The target is the putative HTH-type transcriptional regulator YgaV from Pseudomonadota.

Target sequence: MTSSCCAPAALPAAAIDTDDLAALCKAIGHPARLQLLRHLIKHGDCYFGSLADVLPLAASTISKHVSILKEAGLIEGSSDVQRVCYCVRPERLAQLKAMIGAL

Starting minibinder sequence: GSGEEELEEEVENLLESFEYIKDMRSSMLRDRDYDKEEIEDFIDDLKSLKKRIEKFLEKNPGDSPKIQEIKEKFAELKEMLKELIELYNQ

Backbone model:
Amino acid sequence: MTSSCCAPAALPAAAIDTDDLAALCKAIGHPARLQLLRHLIKHGDCYFGSLADVLPLAASTISKHVSILKEAGLIEGSSDVQRVCYCVRPERLAQLKAMIGAL
Amino acid sequence: GSGEEELEEEVENLLESFEYIKDMRSSMLRDRDYDKEEIEDFIDDLKSLKKRIEKFLEKNPGDSPKIQEIKEKFAELKEMLKELIELYNQ
């Protein structure tokens, strides 16, 4: 009698790029970066102004956090003049949510 | 607006900044998964807040209860900075 008491449920993996998911999780794995991202999400439109006014951190620290979020593709910014704008990339945020939900 | 309203708002902003940074310090030290770059960044954050408080105290001499509260946080901030510099040099 064949008995499969612990046959792993080989569910077809949703196509999760584990390297990409790990990079996204690293990018948001800091309270300050989560707070910056949530501020931009709550704003709804592109944010015009300095993100150094959002958190009480040194400008260099804010710049590093912004670069990390940009490199992960979660936000984008354009620098045309001395002020920049920052926008959340909704498709990238949706990718993160989808990968988390497929775990 | 009035100078009293601006003073009170500035005090509240400094206190909020101090509490934010104090919570971040506690979080970083408890995690123990920090490196020298993280300590260095946090030292920069403390120095930035220190400068803001120094300018505030120069602008607002006196001993009102709000100013005394800022002076107490300033002493606390200086101790945190000293401890982080010692940690960085280990």

All complexes described here are computed models, and every binding outcome is a prediction drawn from them, not a measurement.

## Design 1: D45N

With D45N, predicted affinity is far lower than for the starting binder, which serves as the reference. Asp45, on binder helix 2, lies against target Leu57 and Thr61 and hydrogen-bonds to Thr61 and the backbone of Ala58. The Asn variant cannot be placed reliably on the target. Since Asn is nearly the same size, the charged carboxylate probably matters for these bonds.

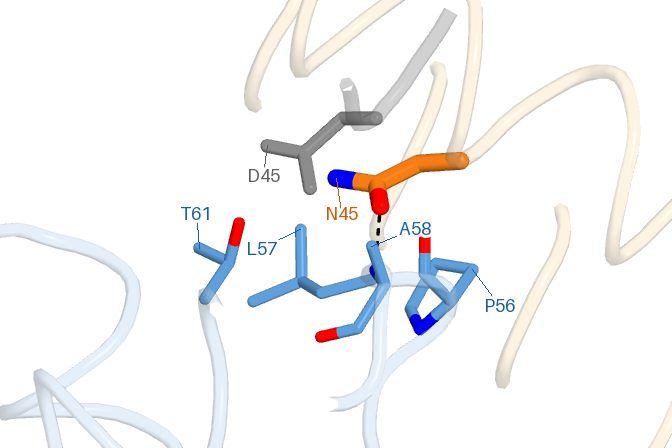
D45N, with the old side chain in gray, the new one in orange and target Pro56, Leu57, Ala58 and Thr61 in blue. The close-ups each come from a single predicted structure, whose polar contacts are dashed; the text goes by what most predictions agree on, which may be fewer bonds.

## Design 2: M24K

M24K underperforms the reference in silico by a wide margin. Met24, on binder helix 1, rests against target Leu57, whereas the Lys variant has no well-defined binding mode. A charged amine is probably a poor partner for this nonpolar surface.

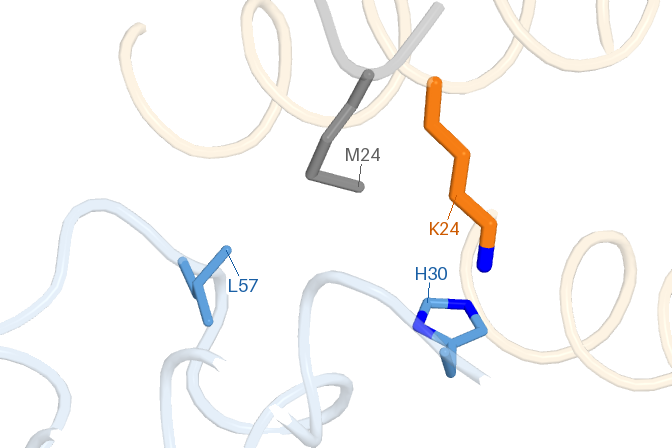
M24K beside target His30 and Leu57.

## Design 3: D41R

D41R makes the design much less likely to bind, by the model. Asp41 on binder helix 2 lies alongside target Lys64 and forms a salt bridge with it. The variant's placement is uncertain, but charge reversal would be expected to turn that attraction into repulsion.

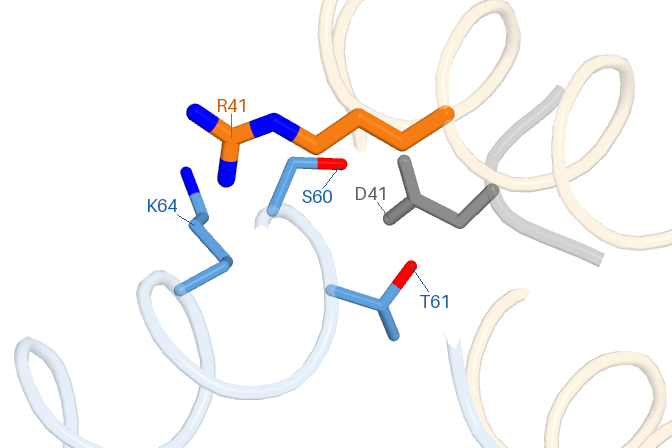
D41R with target Ser60, Thr61 and Lys64.

## Design 4: D45E

D45E sharply lowers predicted affinity. No dependable complex emerges to preserve the hydrogen bonds from binder Asp45 to target Ala58 and Thr61. Glu keeps the charge but adds a methylene, so, taken with D45N, the result suggests that both charge and reach matter here.

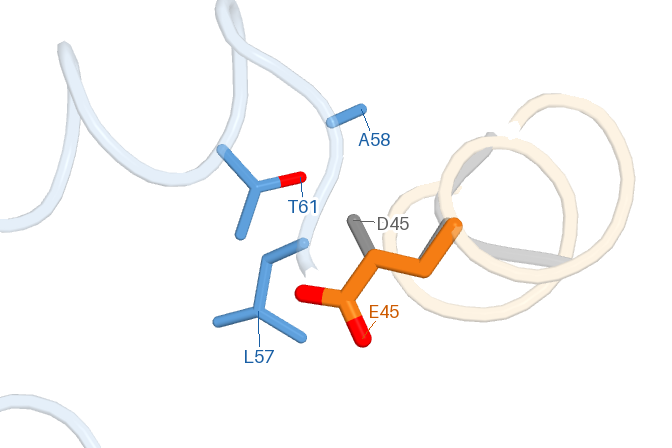
D45E overlaid on the reference pose, with target Leu57, Ala58 and Thr61.

## Design 5: I21W

By the model, the I21W variant is far less likely to bind. Ile21 on binder helix 1 only grazes target Pro56, and the Trp variant docks unreliably. So marginal a contact explains little, although the bulky indole may crowd the interface or the binder's own helices.

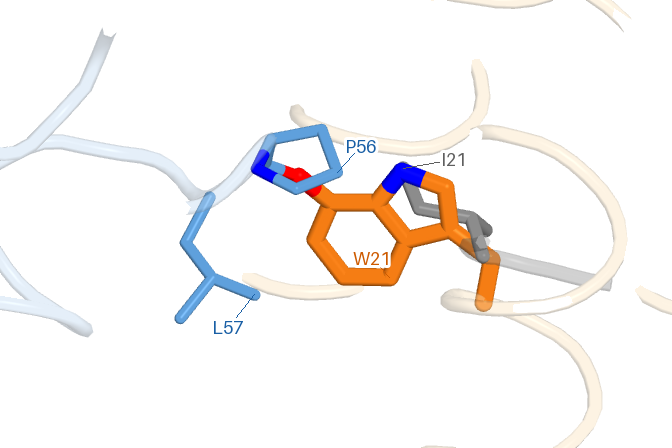
I21W near target Pro56 and Leu57.

## Design 6: E37G

Predicted affinity is lower with E37G, though the drop is less severe than for the preceding edits. Glu37 on binder helix 2 forms a salt bridge with target Lys64, which Gly cannot make, and the variant's position is uncertain. Both the missing charge and the low helix propensity of Gly may contribute.

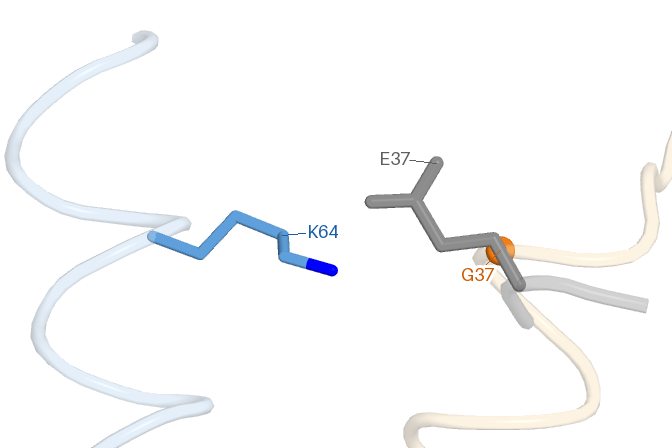
E37G with target Lys64.

## Design 7: E37K/R52Y

E37K/R52Y heavily underperforms in silico. In the reference, binder Glu37 pairs with target Lys64, while Arg52, further along helix 2, just brushes target Pro56. The variant gives no trustworthy contacts. Repulsion between the lysines is plausible, but the effects of the two edits cannot be separated.

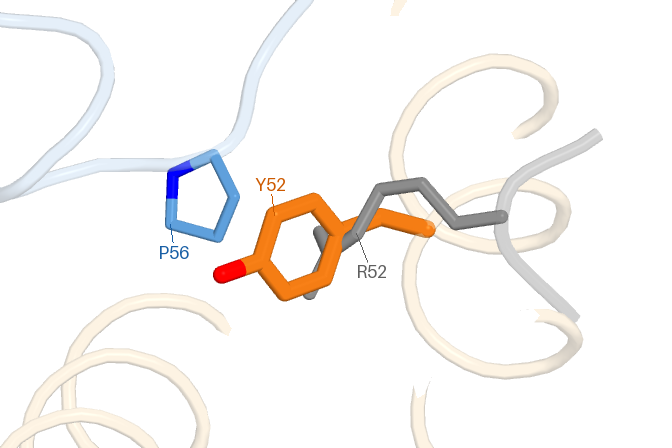
The R52Y edit near target Pro56.

## Design 8: D44Y

D44Y gives much lower predicted affinity. Asp44 on binder helix 2 makes only glancing contact with target Ala58 and Ser60, and the model cannot settle the Tyr variant on the target. These contacts do not account for so large a loss.

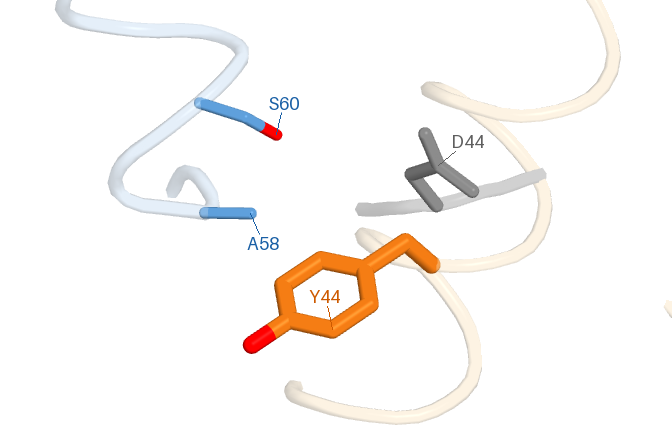
D44Y beside target Ala58 and Ser60.

## Design 9: S27W

S27W outperforms the reference in silico by a wide margin. Ser27 on binder helix 1 has no consistent target contact, whereas Trp reaches target His30 and Pro31. The broad indole probably buries ring surfaces that Ser is too short to cover. The gain comes even though binder Met24 loses its contact with target Leu57. S27W is carried forward in the new reference.

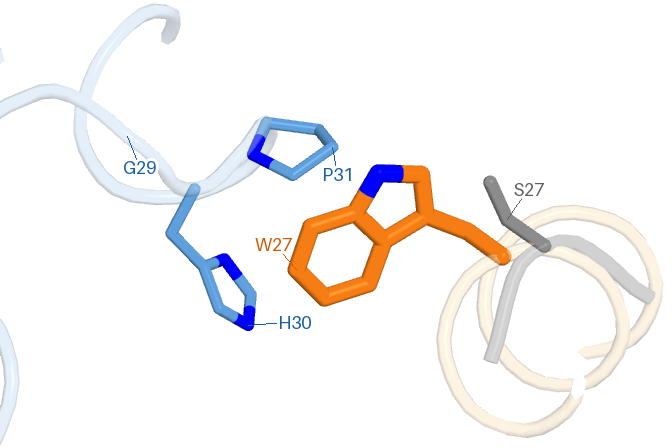
S27W with target Gly29, His30 and Pro31.

## Design 10: I21W

Repeated in the Trp27 background, I21W again makes binding much less likely, by the model. Binder Ile21 skims target Pro56 and Leu57, and Trp once more leaves the complex poorly defined. The benefit of a large aromatic side chain appears to depend on where along helix 1 it sits.

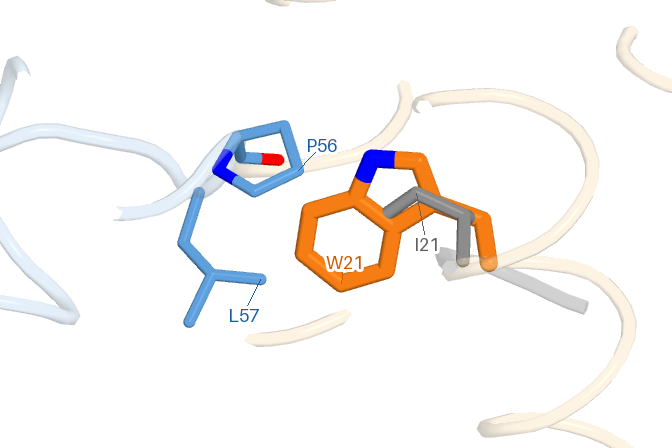
I21W overlaid on the reference pose, with target Pro56 and Leu57.

## Design 11: Y20Q/E37D

For Y20Q/E37D, predicted affinity is far lower. Tyr20 on binder helix 1 hydrogen-bonds to target Gln35 and nestles among Gln35, Leu55, Pro56 and Leu57, while binder Glu37 pairs with target Lys64. The variant has no reliable placement. Gln gives up the aromatic surface and Asp shortens the acid's reach, so either or both could be responsible.

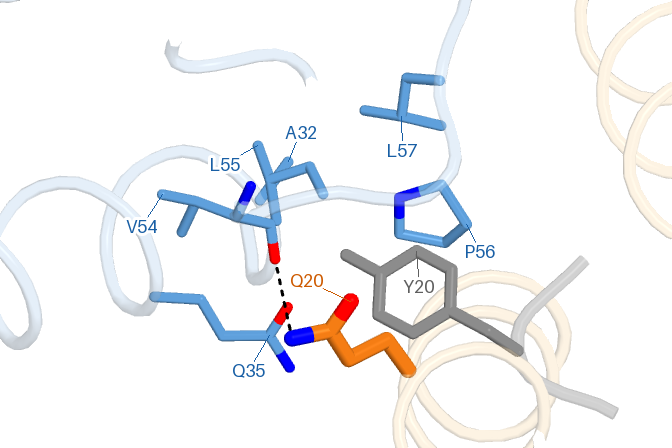
The Y20Q edit among target Ala32, Gln35, Val54, Leu55, Pro56 and Leu57.

## Design 12: M24L

With M24L, the design is more likely to bind, by the model. Binder Met24 touches target Pro31 in the reference, and Leu keeps that contact while also reaching Leu57. Its compact, branched side chain seems to fit better between these nonpolar residues. The reference now carries M24L/S27W.

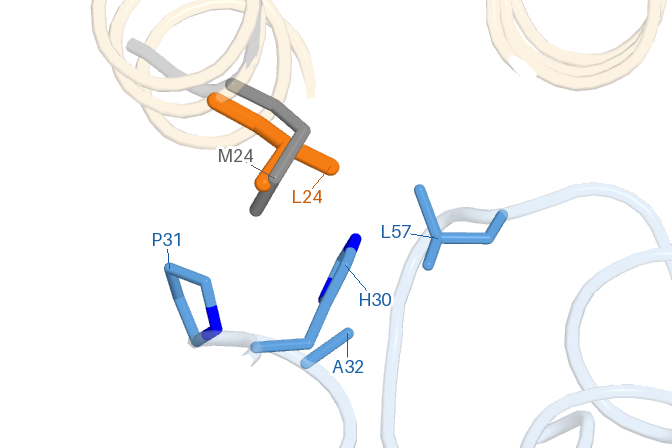
M24L with target His30, Pro31, Ala32 and Leu57.

## Design 13: L24F

L24F greatly underperforms the updated reference in silico. Binder Leu24 contacts target Pro31 and Leu57, whereas Phe meets His30 instead. The rigid ring may be too large for the space Leu occupies, which suggests that hydrophobicity alone is not enough. Leu24 is retained.

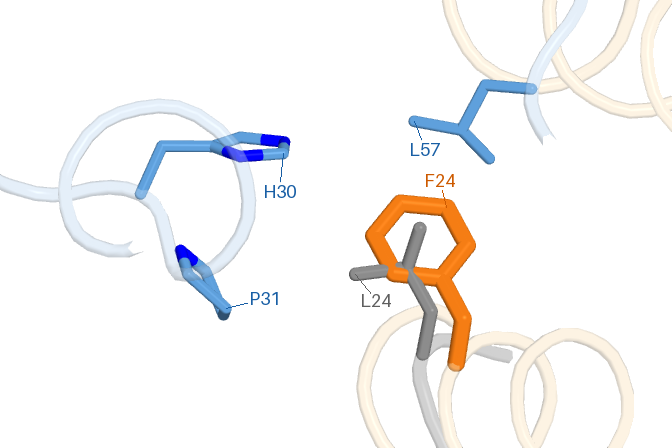
L24F beside target His30, Pro31 and Leu57.

## Design 14: D45F

Predicted affinity falls steeply with D45F. Phe cannot reproduce the side-chain hydrogen bonds from binder Asp45 to target Thr61 and the Ala58 backbone, and no credible binding mode emerges. Any nonpolar contact it might offer target Leu57 apparently fails to compensate.

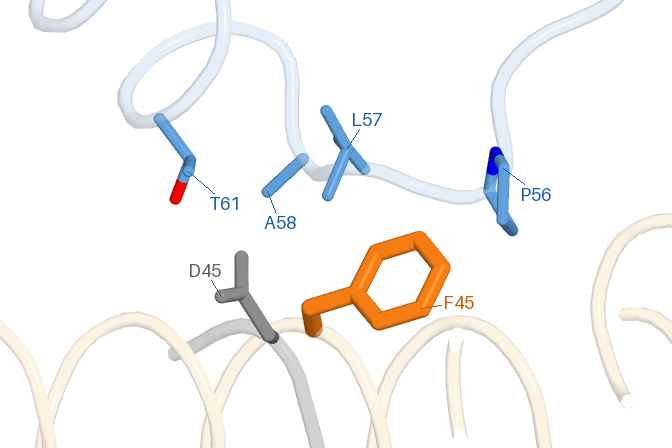
D45F with target Pro56, Leu57, Ala58 and Thr61.

## Design 15: D45M

The D45M variant is much less likely to bind, by the model. Its placement is unresolved, and Met, though more flexible than Phe, also lacks the carboxylate that engages target Ala58 and Thr61. The losses with Asn, Glu, Phe and Met together point to a need for a short acid at binder position 45.

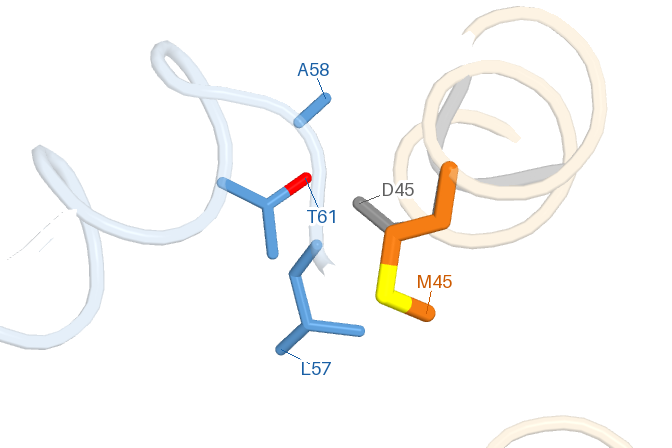
D45M overlaid on the reference pose, with target Leu57, Ala58 and Thr61.

## Design 16: E58K

E58K leaves predicted affinity essentially unchanged. Neither Glu nor Lys at this position on binder helix 2 makes persistent contact with the target, which probably explains why charge reversal is tolerated. The edit is not kept.

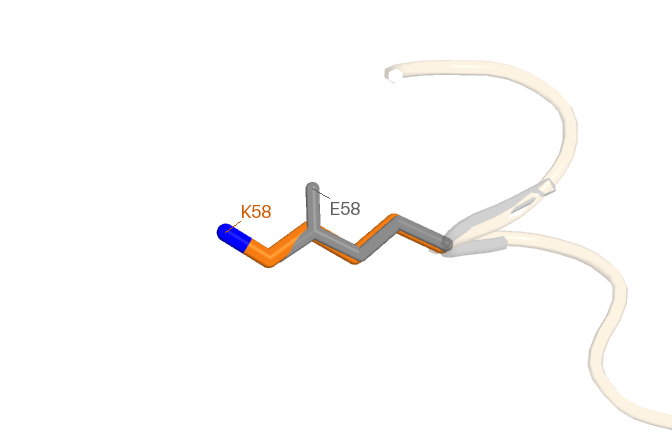
E58K, with no target residue close enough to be drawn.

## Design 17: Y20F/S48Y

Predicted affinity is higher with Y20F/S48Y. Binder Phe20 gives up the Tyr hydrogen bond to target Gln35, but stays against Gln35, Leu55, Pro56 and Leu57 and adds Ala32. On binder helix 2, Ser48 meets only target Ala58, whereas Tyr extends across Pro56, Leu57 and Ala58. Binder Leu24 meanwhile loses contact with target Leu57. Broader coverage of the target loop may explain the gain, although neither edit is tested alone. Both enter the reference.

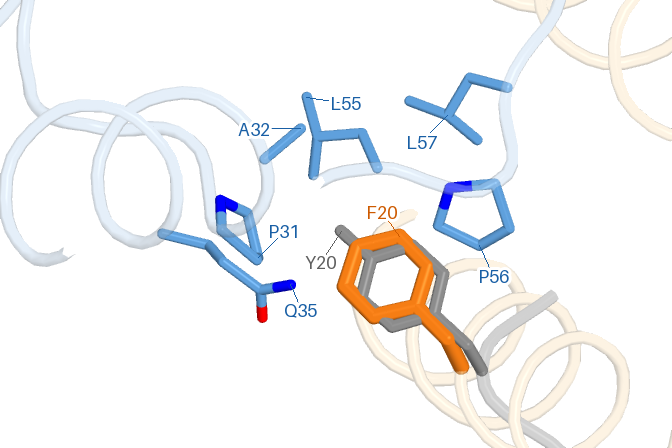
The Y20F edit among target Pro31, Ala32, Gln35, Leu55, Pro56 and Leu57.

## Design 18: L49N

In silico, L49N performs about as well as the reference. Leu49 on binder helix 2 has no lasting target contact, while Asn hydrogen-bonds to the backbone of target Pro56. However, binder Phe20 loses target Leu57 and binder Leu24 loses target His30, which may offset the new bond. Leu49 stays.

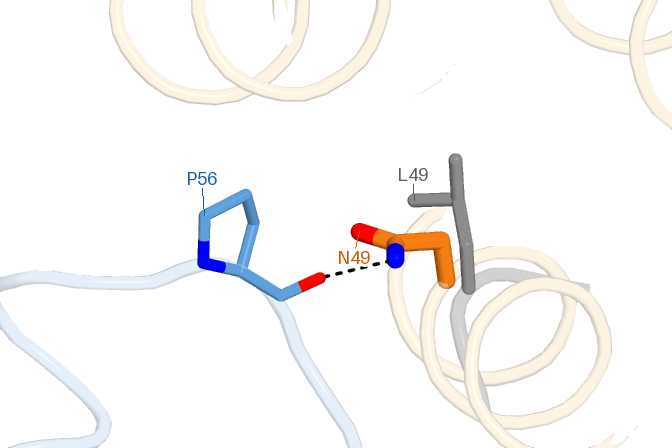
L49N beside target Pro56.

## Design 19: E58K

Applied to the current reference, E58K leaves the design about equally likely to bind, by the model. As before, neither side chain at binder position 58 engages the target consistently, and the edit is not adopted.

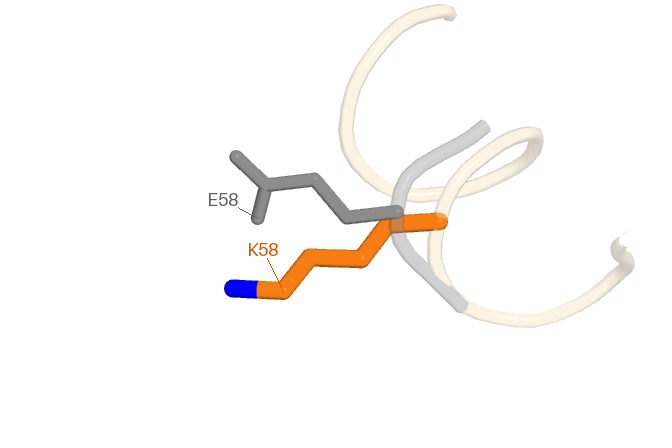
E58K on the binder, with no target residue near enough to show.

## The resulting binder

Design 17 is the best overall. It carries Y20F/M24L/S27W/S48Y, far outperforms the starting binder in silico and has a confidently modeled interface.

Final sequence: GSGEEELEEEVENLLESFEFIKDLRSWMLRDRDYDKEEIEDFIDDLKYLKKRIEKFLEKNPGDSPKIQEIKEKFAELKEMLKELIELYNQ

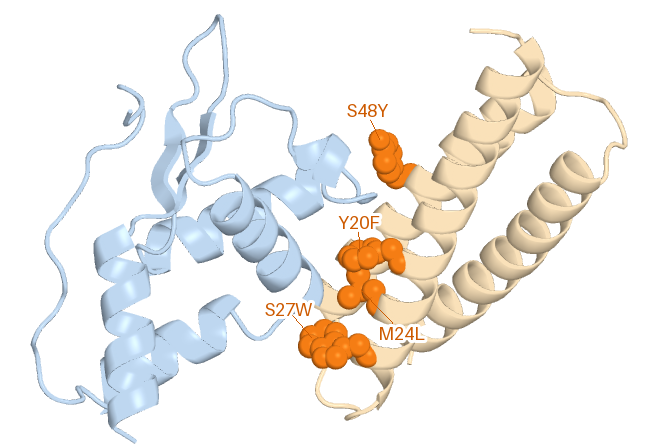
The whole final complex, with the target in pale blue, the binder in pale orange and the side chains changed by Y20F/M24L/S27W/S48Y as orange spheres.

The predictions favor a binder that combines fitted nonpolar contacts with precisely placed acids. On binder helix 1, they favor Trp27 over target His30 and Pro31, with a medium-sized aliphatic residue, Leu24, beside it. An aromatic ring at position 20 covers target Ala32, Gln35 and the loop from Leu55 to Leu57, while binder Ser17 rests against target Pro56. From helix 2, Tyr48 covers target Pro56 to Ala58, although it and Phe20 are supported only as a pair.

The favored polar anchors are also on binder helix 2: Asp45 for target Thr61 and the Ala58 backbone, and Glu37 and Asp41 for target Lys64. The predictions argue against replacing binder Asp45, even with Asn or Glu, and against removing or reversing the negative charges that face target Lys64. They also disfavor Lys or Phe at binder position 24, Trp at 21 and Tyr at 44.